This post follows one nanobody against an OmpR/PhoB-type domain-containing protein from the Patescibacteria group. Domains of this family typically bind DNA. Everything here is computed: the structures and the binding effects are predictions, and no laboratory measurement stands behind them.

Target sequence: MTGSRTQLHFEENQIFLADLGIDFYFTKGEKQVLKLLITQKPMLTTRTQIAEALWNHTNEDYTDWALDQAIKRLRSKLVRLGLTANYIKTAKGKGYYVAC

Starting nanobody: QVQLVESGGGLVQAGGSLRLSCTASGRTSSITVTAWFRQAPGKEREFLATVLLLVNETYYMDSVKGRFTISRDKGKNTVYLQMDSLKPEDTAVYYCTALERGGNAKLYWGQGTQVTVSS

Residues are counted straight along each chain, not by an antibody numbering scheme.

In the starting model, the nanobody covers a largely greasy patch on the target. At its center are the target's L17, L20, F24, Y25 and L81, with the positively charged R80 at one side and the loop residues Q7 and G82 nearby. The binder's framework residues F37 and F47 rest against L20, and F47 also meets F24. From CDR2, T50 and Y59 reach F24, Y59 and L52 share Y25, and L54 and V55 lie along R80. CDR1 supplies V33 against L81, and T32, whose side chain hydrogen-bonds to the backbone of L81. CDR3 brings L99 to L17, R101 to G82, and L107 to D19 and L20, while the backbones of G102 and G103 hydrogen-bond to Q7.

Each mutant below is judged against the parent sequence, meaning the best design so far.

## Y59->S with R101->K

What happens when CDR2 swaps a large aromatic for a tiny polar residue, Y59->S, while CDR3 trades one positive charge for another, R101->K?

Prediction: the modelled interaction gets weaker, so the parent sequence stays as it is. In the parent, Y59 covers the target's F24 and Y25, and R101 lies against G82. The model does not place either replacement reliably. Serine is probably too small to cover two aromatic residues, but the mutations come as a pair, so their effects cannot be separated.

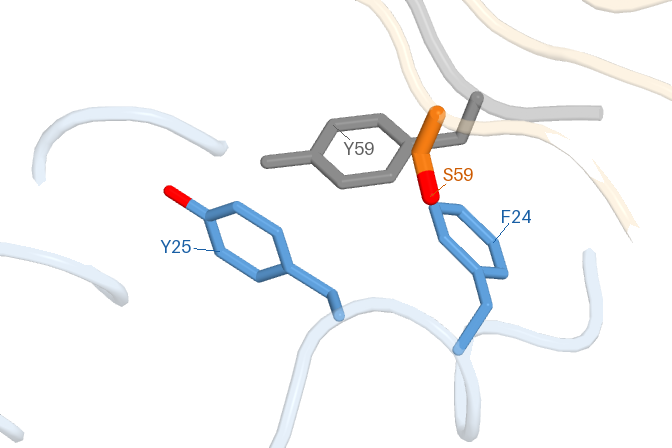
Y59->S beside the target's F24 and Y25, with the old side chain in gray, the new one in orange and the target's residues in blue. Dashes in these pictures mark polar contacts in a single prediction; only those that persist from model to model count as bonds in the text.

## L52->F with L54->G

Both mutations fall in CDR2. Does a bulkier, aromatic L52->F help if L54->G removes a side chain two positions along?

Prediction: together they make the modelled interaction weaker, and neither is kept. L52 normally touches the target's Y25 and L81, while L54 lies along R80. Glycine has no side chain to offer R80, which may account for part of the loss. How F52 sits is uncertain in the model, so its share remains unknown.

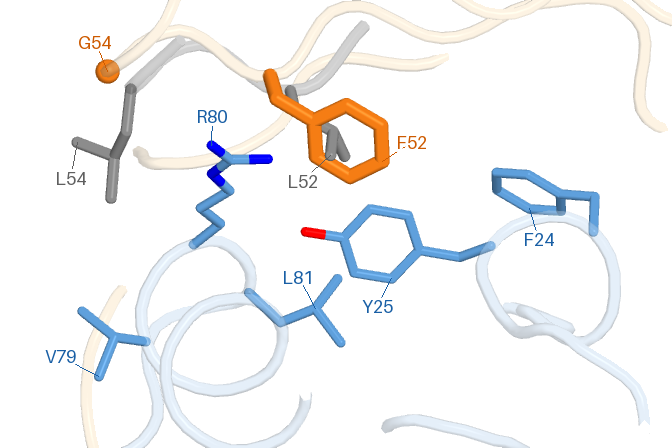
L52->F and L54->G near the target's F24, Y25, V79, R80 and L81.

## T32->H with G103->S

Can CDR1 accept a larger, ring-bearing side chain, T32->H, while CDR3 gains a small polar one through G103->S?

Prediction: this pair gives a weaker modelled interaction than the parent sequence, which remains unchanged. T32 starts with a side-chain hydrogen bond to the backbone of the target's L81 and also touches G82. G103 contributes a backbone hydrogen bond to Q7. Neither new residue has a dependable position, so the contacts do not show which mutation does the harm. Histidine's extra bulk is one possible cause.

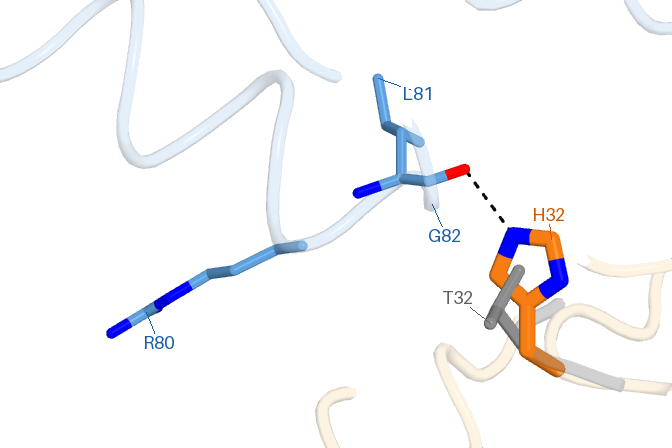
T32->H near the target's R80, L81 and G82.

## L107->V

Near the end of CDR3, how much does it matter if a greasy side chain is trimmed slightly, L107->V?

Prediction: it matters enough that the modelled interaction gets weaker, and leucine stays. L107 rests on the target's D19 and L20. Valine is just as nonpolar but shorter, so it probably fills the space beside L20 less well. The model is unsure of V107's position, which makes this an inference from size. Because the mutation is made alone, the loss does belong to it.

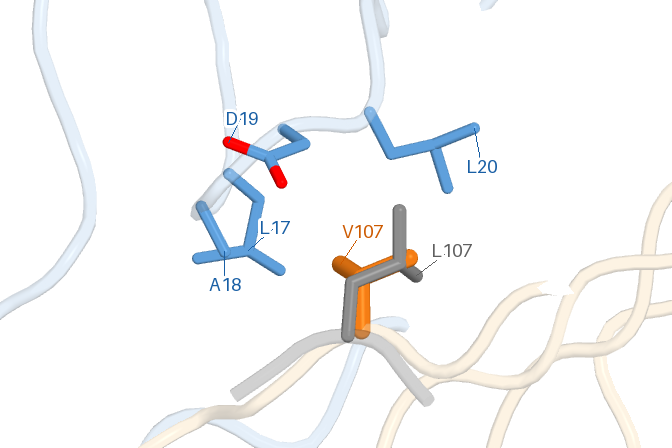
L107->V near the target's L17, A18, D19 and L20.

## T32->M with Y59->M

Methionine is long, flexible and nonpolar. Could it serve in both CDR1 and CDR2, as T32->M and Y59->M?

Prediction: the double mutant has a weaker modelled interaction, and the parent sequence is kept. T32 gives up a side chain that hydrogen-bonds to the backbone of the target's L81, and Y59 gives up an aromatic ring that meets F24 and Y25. Methionine can supply neither feature, a likely reason for the drop. The model places neither methionine with confidence, and the two effects stay entangled.

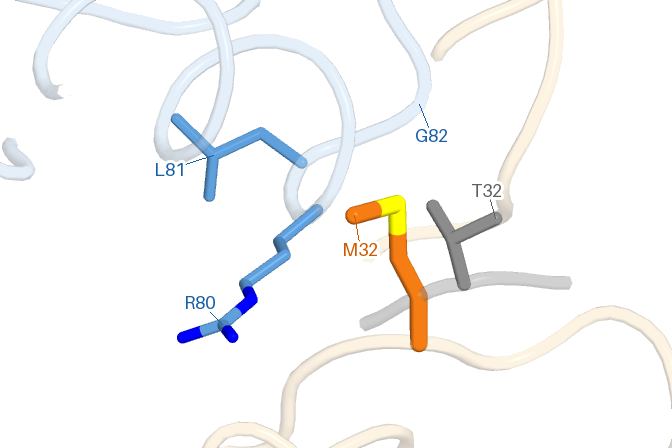
T32->M near the target's R80, L81 and G82.

## G103->S

Now the CDR3 mutation G103->S is tried by itself. Does adding one small polar side chain change anything?

Prediction: yes, the modelled interaction gets stronger, and S103 joins the parent sequence. The backbone hydrogen bond from position 103 to the target's Q7 no longer appears, but the serine makes light contact with T6, Q7 and L83. A small side chain where glycine had none may offer a little more surface to this loop. The result also casts T32->H as the likelier culprit in the earlier pair.

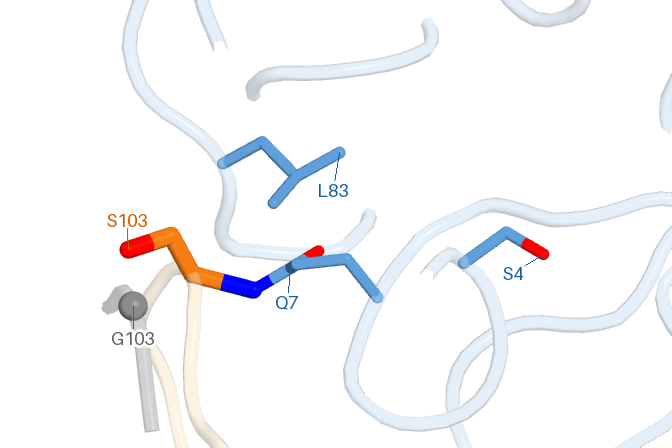
G103->S near the target's S4, Q7 and L83.

## R101->L with K106->Y

Two positively charged CDR3 residues give way to less polar ones: R101->L and K106->Y. Is losing both charges a cost or a benefit?

Prediction: the modelled interaction gets stronger, and both mutations carry forward. R101 touched only the target's G82; L101 reaches L17, G82 and L83. K106 had no lasting contact, and Y106 lightly meets A18. Elsewhere, the binder's E57 forms a salt bridge with R80, while F47 loses L20, L54 loses R80 and G102 loses its backbone hydrogen bond with G82. A nonpolar side chain plausibly suits the leucines around position 101, though the pair shares the credit.

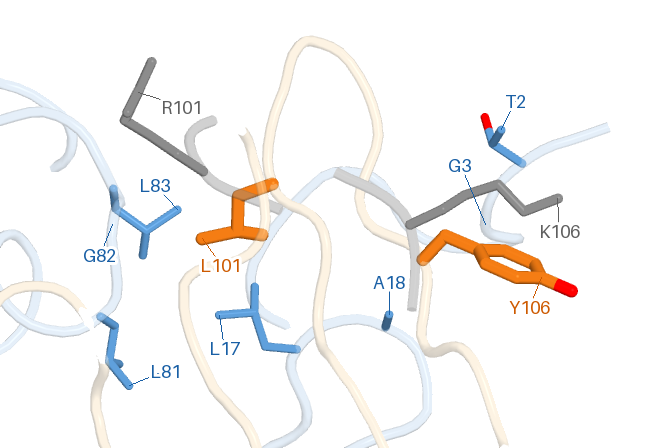
R101->L and K106->Y near the target's T2, G3, L17, A18, L81, G82 and L83.

## L99->V

At the start of CDR3, a leucine faces the target's greasy center. Does the slightly smaller L99->V hold its place?

Prediction: it does more than that, because the modelled interaction gets stronger and V99 enters the parent sequence. L99 met only the target's L17, whereas V99 meets both L17 and L20. Around it, the binder's A35 now touches L20 and N104 touches S4, though V33 loses its contact with L20. The smaller side chain may let the surrounding residues settle closer.

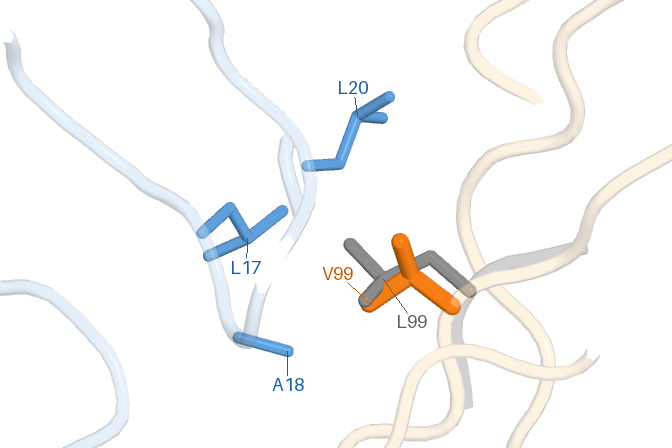
L99->V near the target's L17, A18 and L20.

## Y59->R with V99->S

What if two greasy contact points turn polar at once, with a positive charge in CDR2, Y59->R, and a small hydroxyl in CDR3, V99->S?

Prediction: the modelled interaction gets much weaker, and the parent sequence is untouched. Y59 had covered the target's F24 and Y25, and V99 had met L17 and L20. The model finds no trustworthy placement for either new residue. Putting polar groups against such a nonpolar surface is a likely reason, but the pair cannot show which mutation costs more.

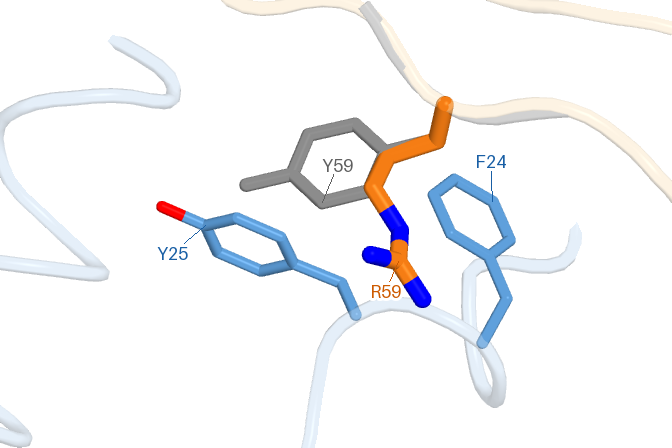
Y59->R beside the target's F24 and Y25, with the mutant laid onto the earlier design's pose.

## V99->I

Position 99 is tested again, this time with a greasy residue one carbon larger, V99->I. Is more nonpolar surface better?

Prediction: no, the modelled interaction gets much weaker, and valine stays. The contacts do not explain why. I99 still meets the target's L17 and L20 and adds A18. The binder's F47 regains L20, while L107 loses it. Bulk alone is not a satisfying answer, since leucine is as large as isoleucine and costs less here. What the model does show is that a longer contact list need not mean a better interface.

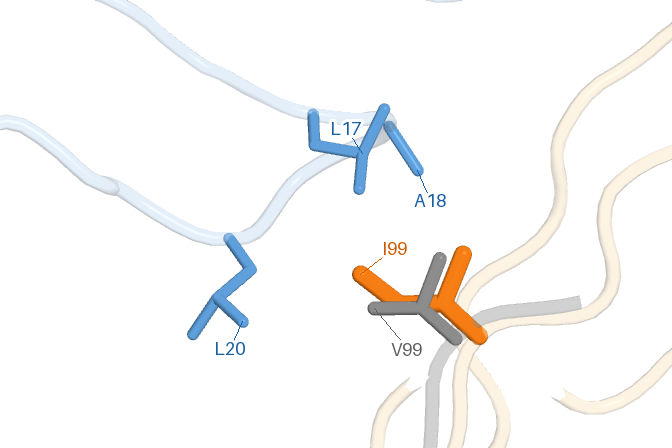
V99->I near the target's L17, A18 and L20.

## T32->V with N104->T

In CDR1, T32->V keeps the size but drops the hydroxyl. In CDR3, N104->T makes a polar side chain smaller. Do they shift the balance?

Prediction: the modelled interaction is about as strong as before, so the parent sequence stands. V32 loses the side-chain hydrogen bond to the backbone of the target's L81 and keeps only light contact with L81 and G82. T104 moves from S4 to R5. Valine's similar size may be enough to hold the spot, though one mutation could be masking the other.

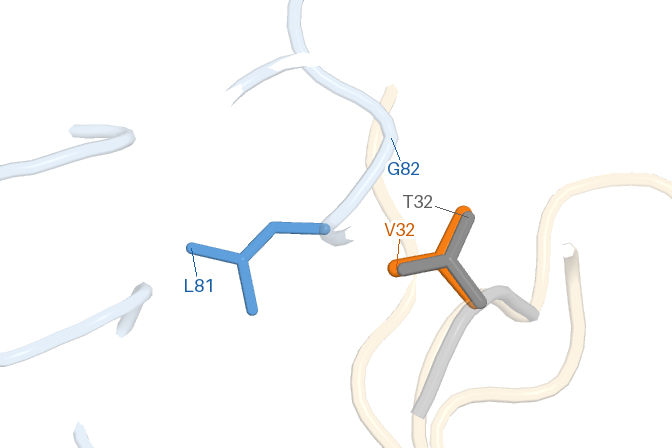
T32->V near the target's L81 and G82.

## N104->T

What does the CDR3 mutation N104->T do without a partner?

Prediction: nothing noticeable, as the modelled interaction holds level, and asparagine remains. N104 touches the target's S4, while T104 grazes R5 instead. Exchanging one slight polar contact for another seems to carry little weight. This also suggests that T32->V was close to neutral in the previous mutant.

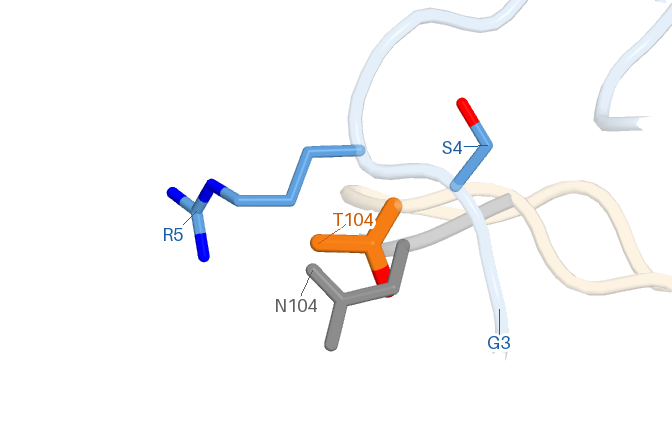
N104->T near the target's G3, S4 and R5.

## S29->F with N104->T

Could a large aromatic early in CDR1, S29->F, find something to hold, with N104->T alongside it?

Prediction: the modelled interaction stays about the same, and neither mutation is adopted. Position 29 has no lasting contact with the target before or after, so the added ring has nothing to work on. T104 lightly touches the target's S4 and R5.

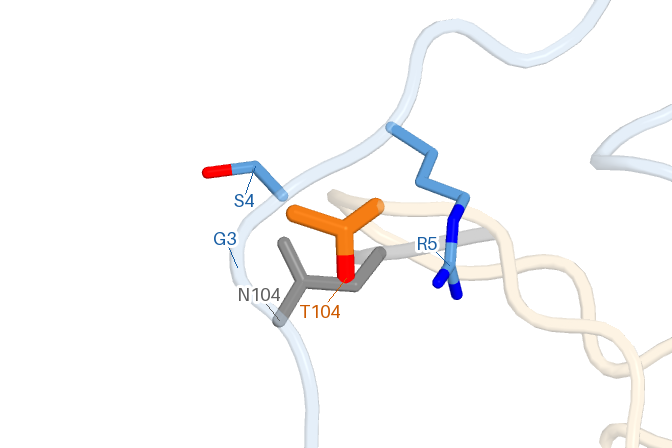
N104->T, from the mutant with S29->F, near the target's G3, S4 and R5.

## V33->T

V33->T keeps nearly the same size in CDR1 but adds a hydroxyl. Is that a harmless exchange?

Prediction: far from it, since the modelled interaction gets much weaker, and valine is retained. V33 makes only light contacts, but they are with the target's L17, L20 and L81, all nonpolar. The model cannot settle where T33 goes. With size almost unchanged, the added polarity is the likeliest cause.

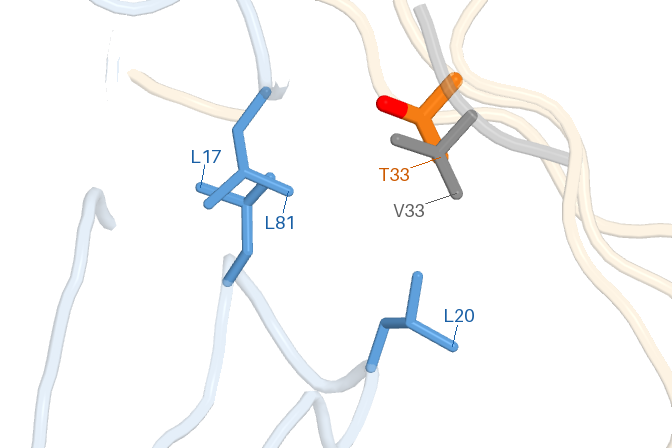
V33->T near the target's L17, L20 and L81.

## T34->N with N104->T

Next door in CDR1, T34->N enlarges a polar side chain, again with N104->T. Is this neighbor equally sensitive?

Prediction: it appears not to be, because the modelled interaction is essentially unchanged and the parent sequence stays. Neither T34 nor N34 keeps a contact with the target, which fits the flat result. T104 touches the target's G3 and S4.

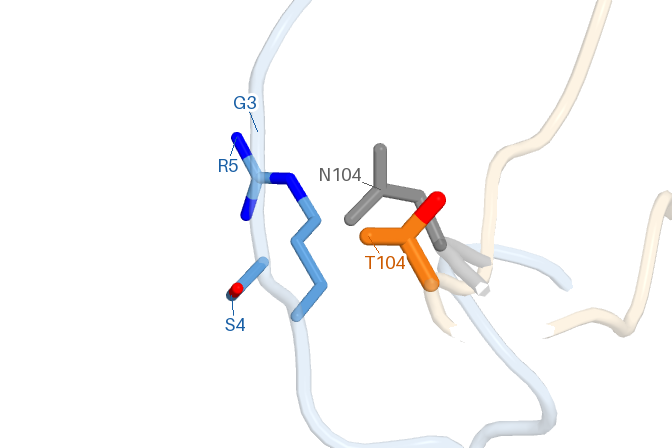
N104->T, from the mutant with T34->N, near the target's G3, S4 and R5.

## S30->N with N104->T

Does a longer polar side chain in CDR1, S30->N, reach the target when paired with N104->T?

Prediction: it does not, and the modelled interaction remains level with the parent sequence, which is kept. Position 30 stays out of contact, and this time T104 has no lasting contact either. The binder's M61 picks up the target's F24, without any visible benefit overall.

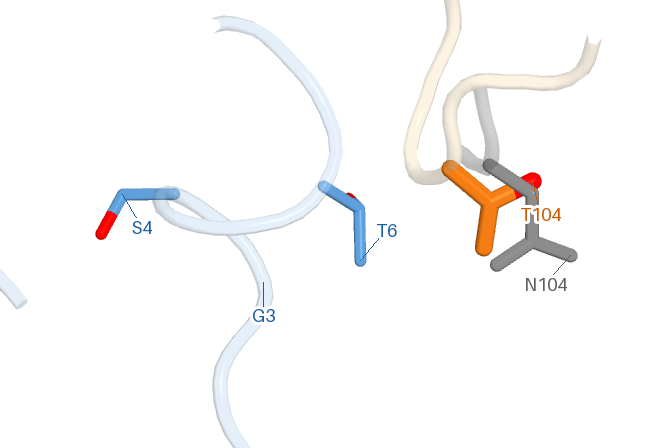
N104->T, from the mutant with S30->N, near the target's G3, S4 and T6.

## N104->D

Finally for this position, N104->D keeps the size and adds a negative charge. Does the charge help?

Prediction: there is no clear change in the modelled interaction, so asparagine stays. D104 gives up the target's S4 for a light touch on R5. Opposite charges could attract here, but so slight a contact appears to add little.

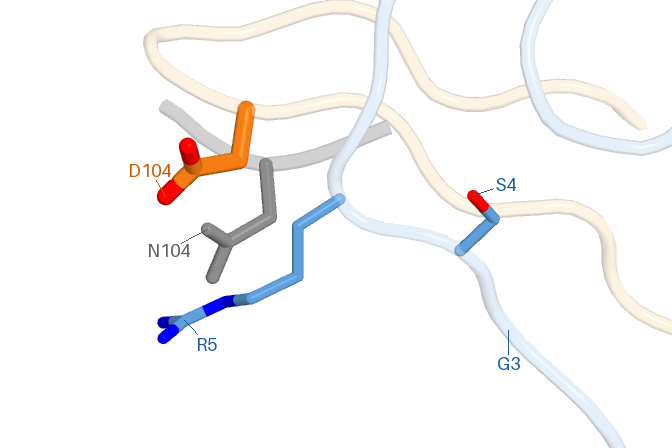
N104->D near the target's G3, S4 and R5.

## The design that comes out

The best design carries L99->V, R101->L, G103->S and K106->Y. Its modelled interaction is much stronger than the starting design's, and the model is moderately confident in the interface.

Final nanobody: QVQLVESGGGLVQAGGSLRLSCTASGRTSSITVTAWFRQAPGKEREFLATVLLLVNETYYMDSVKGRFTISRDKGKNTVYLQMDSLKPEDTAVYYCTAVELGSNAYLYWGQGTQVTVSS

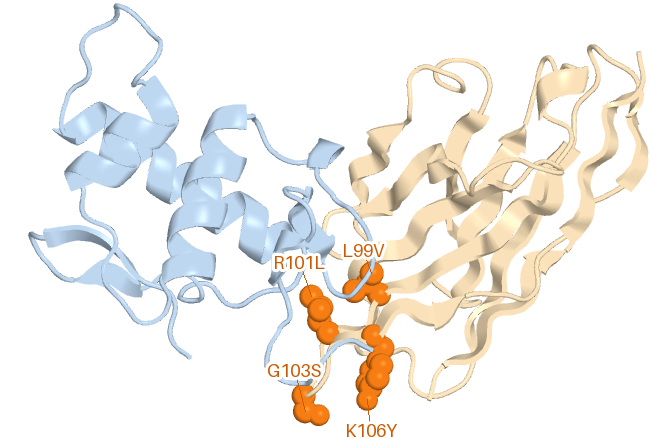
The whole final complex, with the target in pale blue, the binder in pale orange and the side chains that differ from the start as orange spheres.

## What this target wants from a binder

The predictions favor a snug, nonpolar center. Against the target's L17, L20 and L81, binder position 33 wants valine, and threonine is to be avoided. Position 107 wants leucine over valine. Position 99 favors valine: leucine is weaker, isoleucine much weaker, and serine comes out badly in a pair.

Over F24 and Y25, tyrosine at position 59 is the safest choice. Serine, methionine and arginine all accompany losses there, though always beside a second mutation. L52 and L54 are also best left alone, since changing them together costs strength and their separate roles are unknown.

At the CDR3 tip, the predictions favor serine at 103, and leucine at 101 together with tyrosine at 106, a pair never tested apart. Near R80, a negative charge such as E57 is a sensible feature to keep, although no mutant tests it directly.

Position 32 seems to want something small: threonine or valine serves, while histidine and methionine appear only in weaker pairs. Position 104 is permissive, and positions 29, 30 and 34 lie out of reach, so changes there are expected to matter little. Effort is better spent on fit and nonpolar character at the center than on collecting extra contacts at the edge.